# Mutating a nanobody against a Pseudomonas DUF1652 protein

The target was a DUF1652 domain-containing protein from the Pseudomonas syringae group.

Target sequence: MYSKPDLQRILETAFSPSRCECVMAANDTFSVKLLNPESGDLQLYVTGMPLSELSTSRSIARLVLSLKEQRDLMGQMELSMKRLG

Starting nanobody, numbered sequentially along the chain: QVQLVESVGGLVQPGDSLRLSCAASGPSSSGYNMAWFRQVPGKEREFVSHITSTGFTFYADSVEGRFTISRDSAKRTVYLQMNTLAPEDTAAYYCAASSNPSIISYSAQQYDSWGQGTLVTVSS

All structures and binding effects described here were computed, and none was measured experimentally.

## Trial 1: Gln110→Glu

The binder was altered by Gln110→Glu in CDR3, and its predicted grip stayed about the same. The starting design could not be placed reliably on the target, so it offered no contacts for comparison. The new glutamate only grazed target Thr47, and the starting design remained the parent.

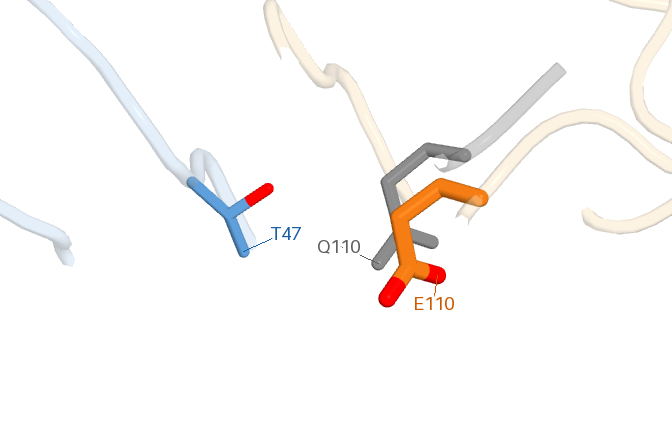
Gln110→Glu near target Thr47, with the old side chain gray, the new one orange and target residues blue. Each close-up shows one of several predicted models, with close polar atoms joined by dashes; the description keeps to bonds found in a majority of the models.

## Trial 2: Ser102→Asn

Ser102→Asn in CDR3 was evaluated, and the prediction was neutral. Asparagine rested against target Leu42 and hydrogen-bonded to the backbone of Gln43, while its own backbone paired with target Tyr45. These contacts along a target strand brought no clear gain, and the mutation was dropped.

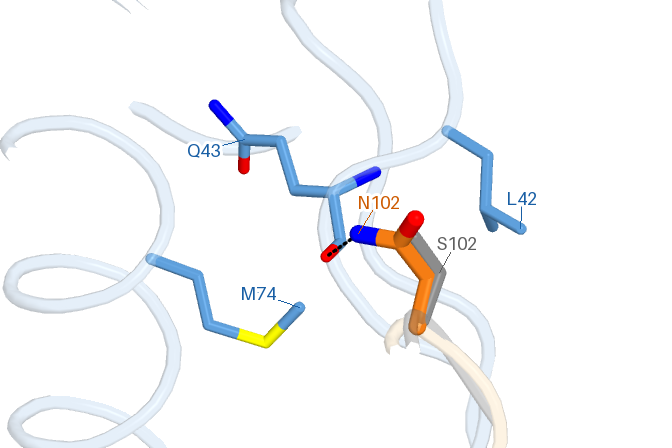
Ser102→Asn with target Leu42, Gln43 and Met74.

## Trial 3: Ile104→Phe

Under Ile104→Phe, also in CDR3, predicted affinity went down. Neither parent nor variant had a dependable binding mode, so contacts could not explain the loss. Isoleucine stayed.

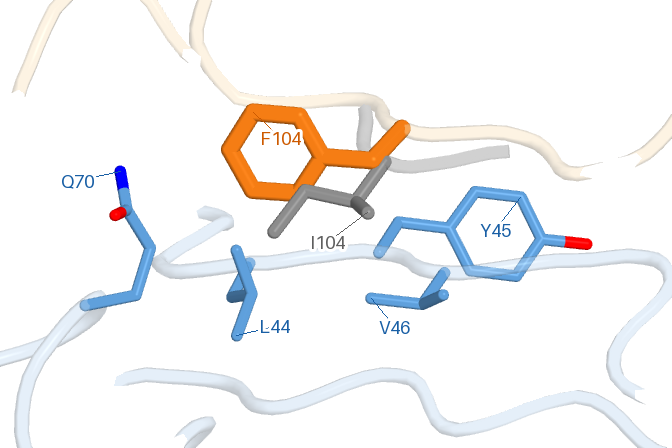
Ile104→Phe with target Leu44, Tyr45, Val46 and Gln70.

## Trial 4: Ser102→Leu

There was reason to expect that Ser102→Leu made binding stronger. Where the serine design had no settled position, leucine lay against target Leu42 and Met74 and formed a backbone hydrogen bond with Tyr45. Asparagine had made that same bond without benefit, which suggested that the gain came from a nonpolar side chain meeting nonpolar neighbors. This variant became the parent.

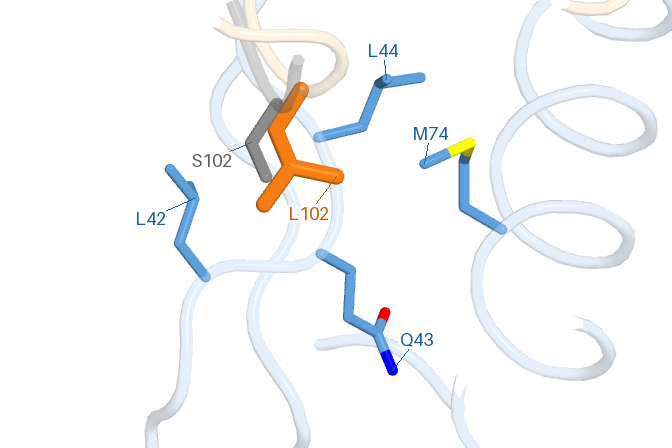
Ser102→Leu with target Leu42, Gln43, Leu44 and Met74.

## Trial 5: Tyr59→His

The change Tyr59→His in CDR2 left the modelled hold neither tighter nor looser. Both rings only brushed target Glu53, so there was probably little to gain or lose. The parent kept tyrosine.

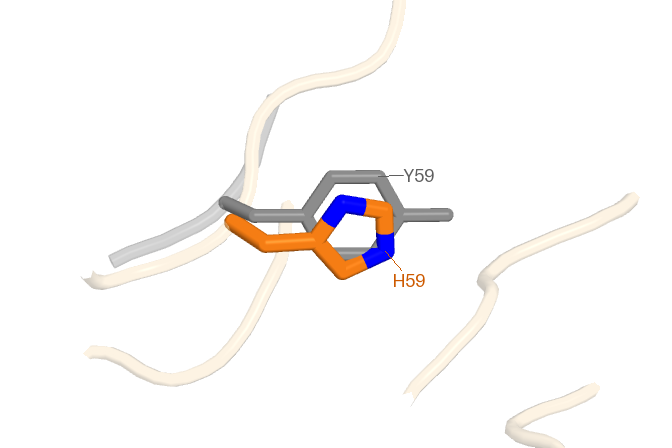
Tyr59→His, with no target residue close enough to be drawn.

## Trial 6: Thr54→Met

Following Thr54→Met in CDR2, predicted binding was essentially unaltered. Threonine had hydrogen-bonded to target Gln70 and touched Leu73. Methionine gave up the bond but reached across target Leu73, Met74 and Met77. Elsewhere, binder Phe56, Glu64 and Tyr106 gained contacts with target Leu73, Arg62 and Val46, respectively. The added packing may only have offset the lost bond, and the mutation was not kept.

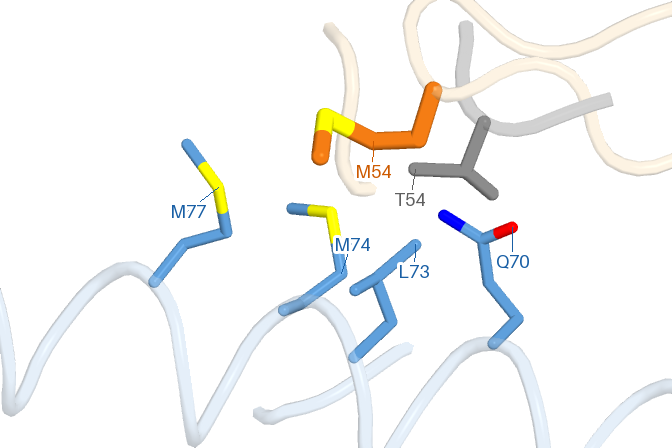
Thr54→Met with target Gln70, Leu73, Met74 and Met77.

## Trial 7: Phe56→Val

The binder was altered by Phe56→Val in CDR2, and its predicted grip tightened greatly. Phenylalanine had leaned on Glu69 and Gln70 of a target helix, and valine kept both while adding Ser66. Binder Glu64 also met target Arg62 and binder Tyr106 met target Val46, although binder Leu102 lost touch with target Met74. A compact side chain plausibly let the loop sit more snugly against the helix. Val56 joined Leu102 in the new parent.

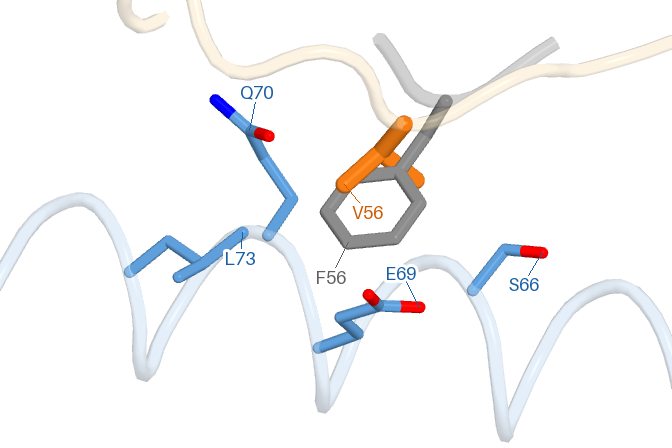
Phe56→Val with target Ser66, Glu69, Gln70 and Leu73.

## Trial 8: Gln109→Glu

When Gln109→Glu in CDR3 was evaluated, the computed call was neutral. Neither side chain made lasting contact with the target, so the added charge apparently had nothing to act on. The parent was unchanged.

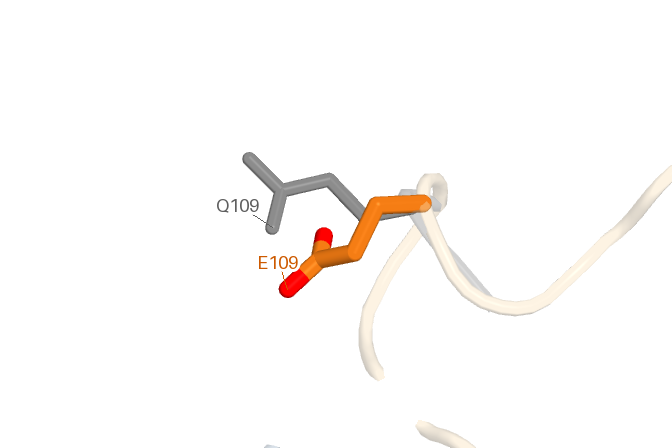
Gln109→Glu, with no target residue near enough to be shown.

## Trial 9: Tyr106→Arg

Under Tyr106→Arg in CDR3, predicted affinity fell sharply. Tyrosine had covered target Val46, Met49, Pro50 and Glu53 and made a backbone hydrogen bond with Thr47. Arginine formed a salt bridge with Glu53 but lost both Val46 and the backbone bond.

Binder Ser105 gained a hydrogen bond to the backbone of target Thr47, but binder Phe58, Asp61 and Gln110 lost contacts with target Leu63, Glu53 and Thr47, respectively. A charge pair seemed a poor substitute for a ring on this largely nonpolar patch, and the variant was discarded.

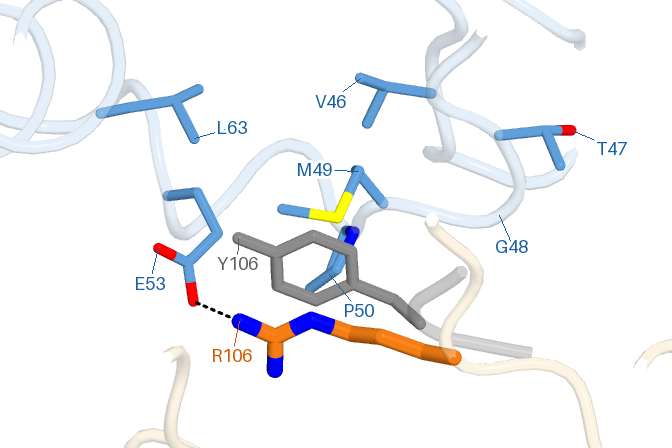
Tyr106→Arg with target Val46, Thr47, Gly48, Met49, Pro50, Glu53 and Leu63.

## Trial 10: Ser107→Glu

Ser107→Glu in CDR3 was expected to make binding neither stronger nor weaker. Serine had skimmed target Thr47 and Gly48, whereas glutamate settled against Gly48. Target Thr47 gained a hydrogen bond from binder Ser105 and lost contact with binder Gln110. These small shifts may have cancelled, and serine was retained.

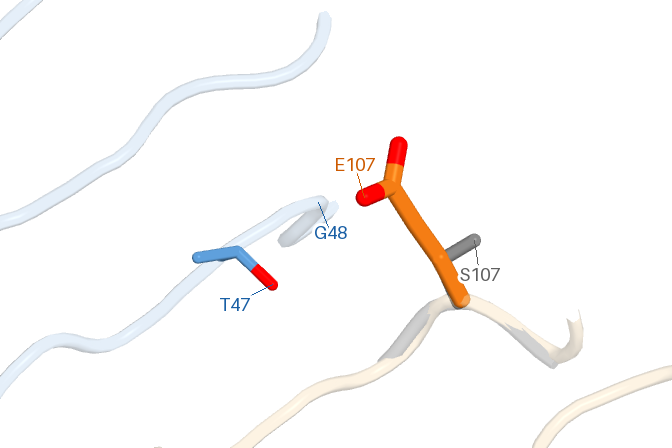
Ser107→Glu with target Thr47 and Gly48.

## Trial 11: Thr52→Gln + Tyr106→Trp + Ser107→Lys

With the combined change Thr52→Gln + Tyr106→Trp + Ser107→Lys, the predicted hold was far looser. In the parent, CDR2 residue Thr52 had nestled against target Gln70 and hydrogen-bonded to it, while binder Tyr106 covered the patch around target Met49. The variant could no longer be positioned reliably and was set aside. All three side chains had grown, so crowding was possible, but no single mutation could be blamed.

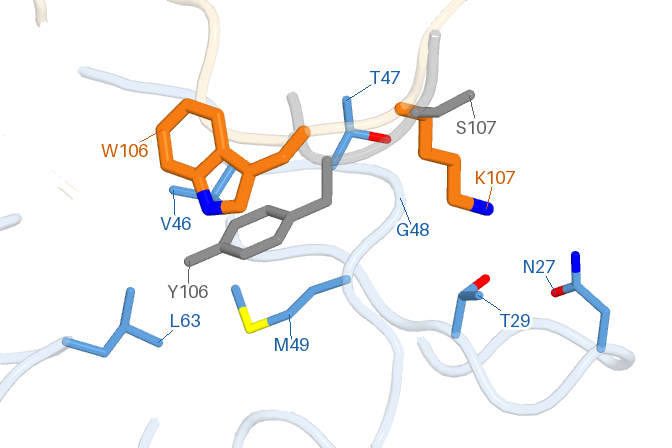
Tyr106→Trp + Ser107→Lys, laid onto the parent's pose, with target residues including Val46, Thr47, Gly48 and Met49.

## Trial 12: Val56→Arg

Following Val56→Arg, predicted binding was greatly reduced. Arginine still touched target Glu69 and Gln70 and made a salt bridge with Glu69, while binder Leu102 regained target Met74. However, arginine lacked valine's contact with target Ser66, just as phenylalanine had. A close fit to the helix appeared to matter more than a complementary charge, and valine stayed.

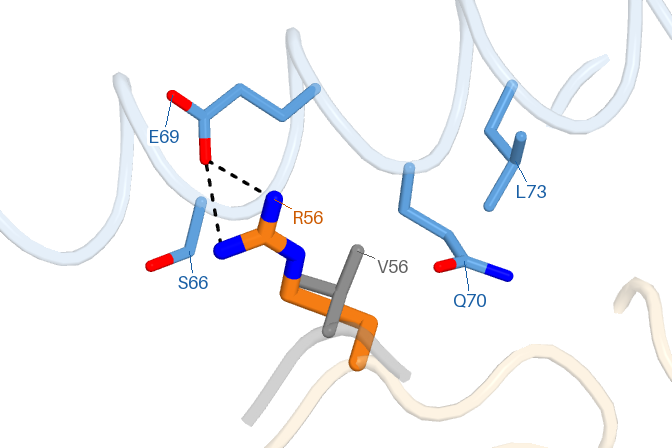
Val56→Arg with target Ser66, Glu69, Gln70 and Leu73.

## Trial 13: Thr54→Trp + Val56→Gln + Tyr106→Gln

The binder was altered by Thr54→Trp + Val56→Gln + Tyr106→Gln, and its predicted grip loosened greatly. The parent's residues had engaged the target helix from Ser66 to Leu73 and the patch around Met49, but the variant had no trustworthy binding mode. Losing both the compact valine and the aromatic ring was a plausible cause, though the three effects could not be separated. None was carried forward.

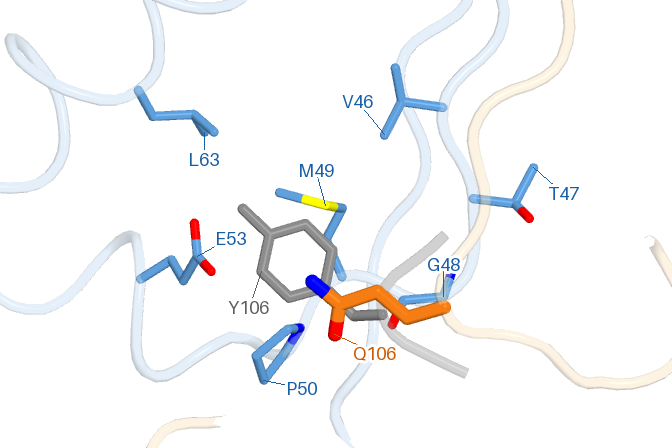
Tyr106→Gln with target residues including Val46, Met49, Pro50 and Glu53.

## Trial 14: Thr54→Leu + Tyr106→Phe + Ser107→Ala

Thr54→Leu + Tyr106→Phe + Ser107→Ala was evaluated, and the prediction was neutral. Like methionine, Leu54 traded the hydrogen bond to target Gln70 for packing across Leu73, Met74 and Met77. Phe106 kept target Val46, Met49 and the backbone bond with Thr47, but lost Pro50 and Glu53. Ala107 remained marginal, and binder Leu102 regained target Met74. Gains and losses may have balanced, and the parent stood.

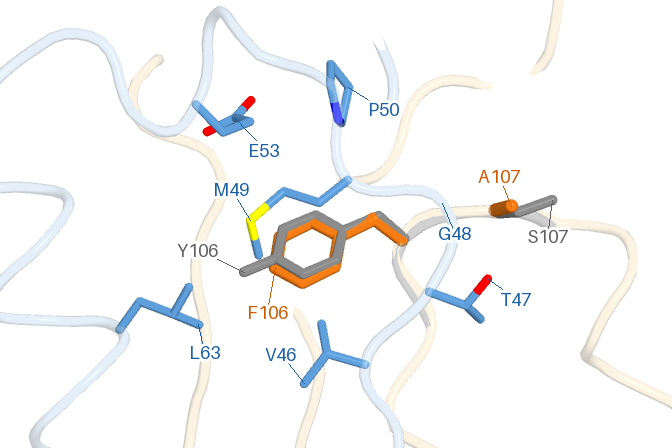
Tyr106→Phe + Ser107→Ala with target residues including Val46, Thr47, Gly48 and Met49.

## Trial 15: Thr52→Arg

Under Thr52→Arg, predicted affinity dropped steeply. Threonine's packing and hydrogen bond with target Gln70 gave way to a binder with no settled placement. The site probably had little room for a long side chain, which would also fit the result of the combination containing Thr52→Gln. Threonine was kept.

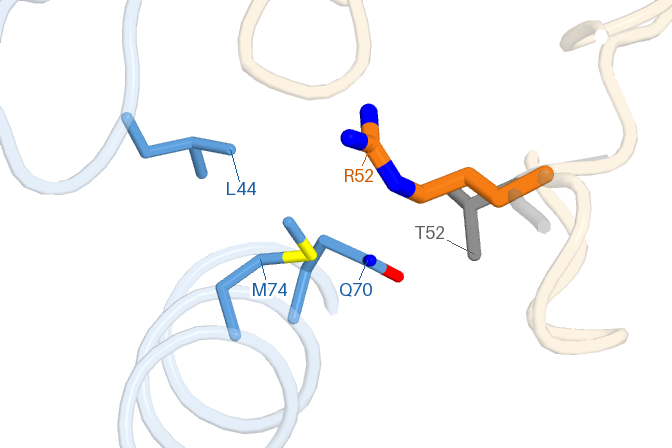
Thr52→Arg with target Leu44, Gln70 and Met74.

## Trial 16: Thr54→Leu + Ile103→Leu + Tyr106→Trp

There was reason to expect that Thr54→Leu + Ile103→Leu + Tyr106→Trp made binding stronger. Leu54 gave up the bond to target Gln70 and lay against Leu73 and Met74. In CDR3, Ile103 had touched target Tyr45, and Leu103 reached Thr47 as well. Trp106 kept target Val46, Met49, Pro50 and the backbone bond with Thr47, exchanging Glu53 for Gly48.

Binder Ser105 gained hydrogen bonds to the side chain and backbone of target Thr47, while binder Pro101 and Gln110 lost target Met74 and Thr47, respectively. A closer fit along the strand may have helped, but the credit belonged to the set, and all three mutations were kept.

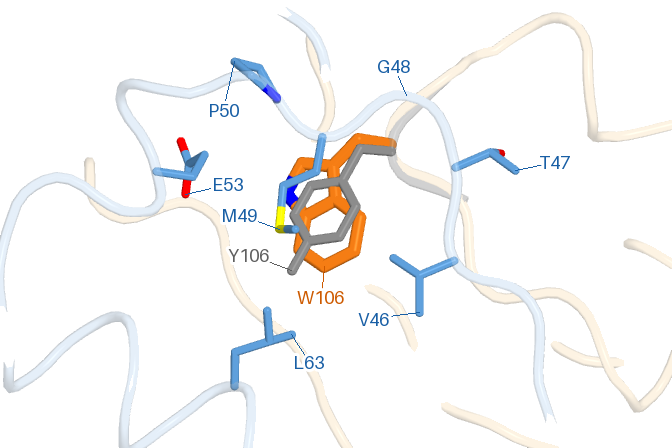
Tyr106→Trp with target residues including Val46, Thr47, Gly48, Met49 and Pro50.

## The resulting design

The best design overall carried Thr54→Leu + Phe56→Val + Ser102→Leu + Ile103→Leu + Tyr106→Trp. It had a confidently modelled interface and was predicted to bind far better than the starting nanobody.

Final sequence: QVQLVESVGGLVQPGDSLRLSCAASGPSSSGYNMAWFRQVPGKEREFVSHITSLGVTFYADSVEGRFTISRDSAKRTVYLQMNTLAPEDTAAYYCAASSNPLLISWSAQQYDSWGQGTLVTVSS

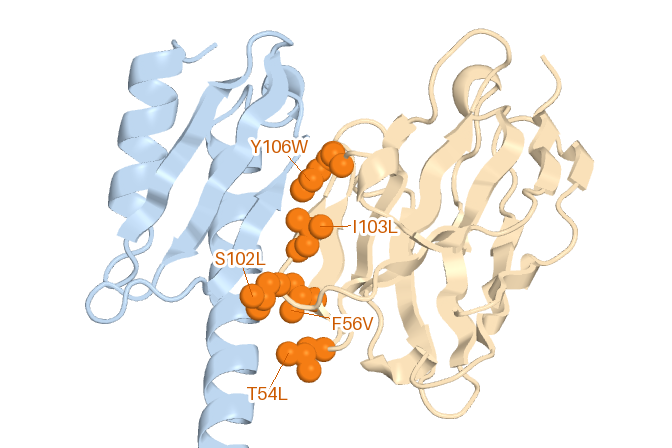
The final complex, with the target pale blue, the binder pale orange and side chains that differ from the start as orange spheres.

## What this target wants from a binder

The predictions favored a CDR3 that paired with the target strand at Tyr45 and Thr47, through the backbones of binder residues 102, 104 and 106 and hydrogen bonds from Ser105. They favored leucine at binder position 102, against target Leu42 and Met74, and an aromatic ring at 106, over target Val46 and Met49. Leu103 fitted along the strand, although it was never tested alone.

On the target's helical face, the predictions favored a small hydrogen-bonding threonine at binder position 52, beside target Gln70, and a compact valine at 56, reaching target Ser66. Position 54 accepted threonine, leucine or methionine. Binder Phe58 covered target Leu63, Ser66 and Leu67, and framework residues Asp61 and Glu64 formed salt bridges with target Arg62, though none of these three was varied.

The predictions disfavored long or bulky side chains at binder positions 52 and 56, phenylalanine at 104, and arginine at 106. Changes at the peripheral positions 59, 107, 109 and 110 offered little on their own, and new salt bridges at 56 and 106 did not make up for the close packing they displaced.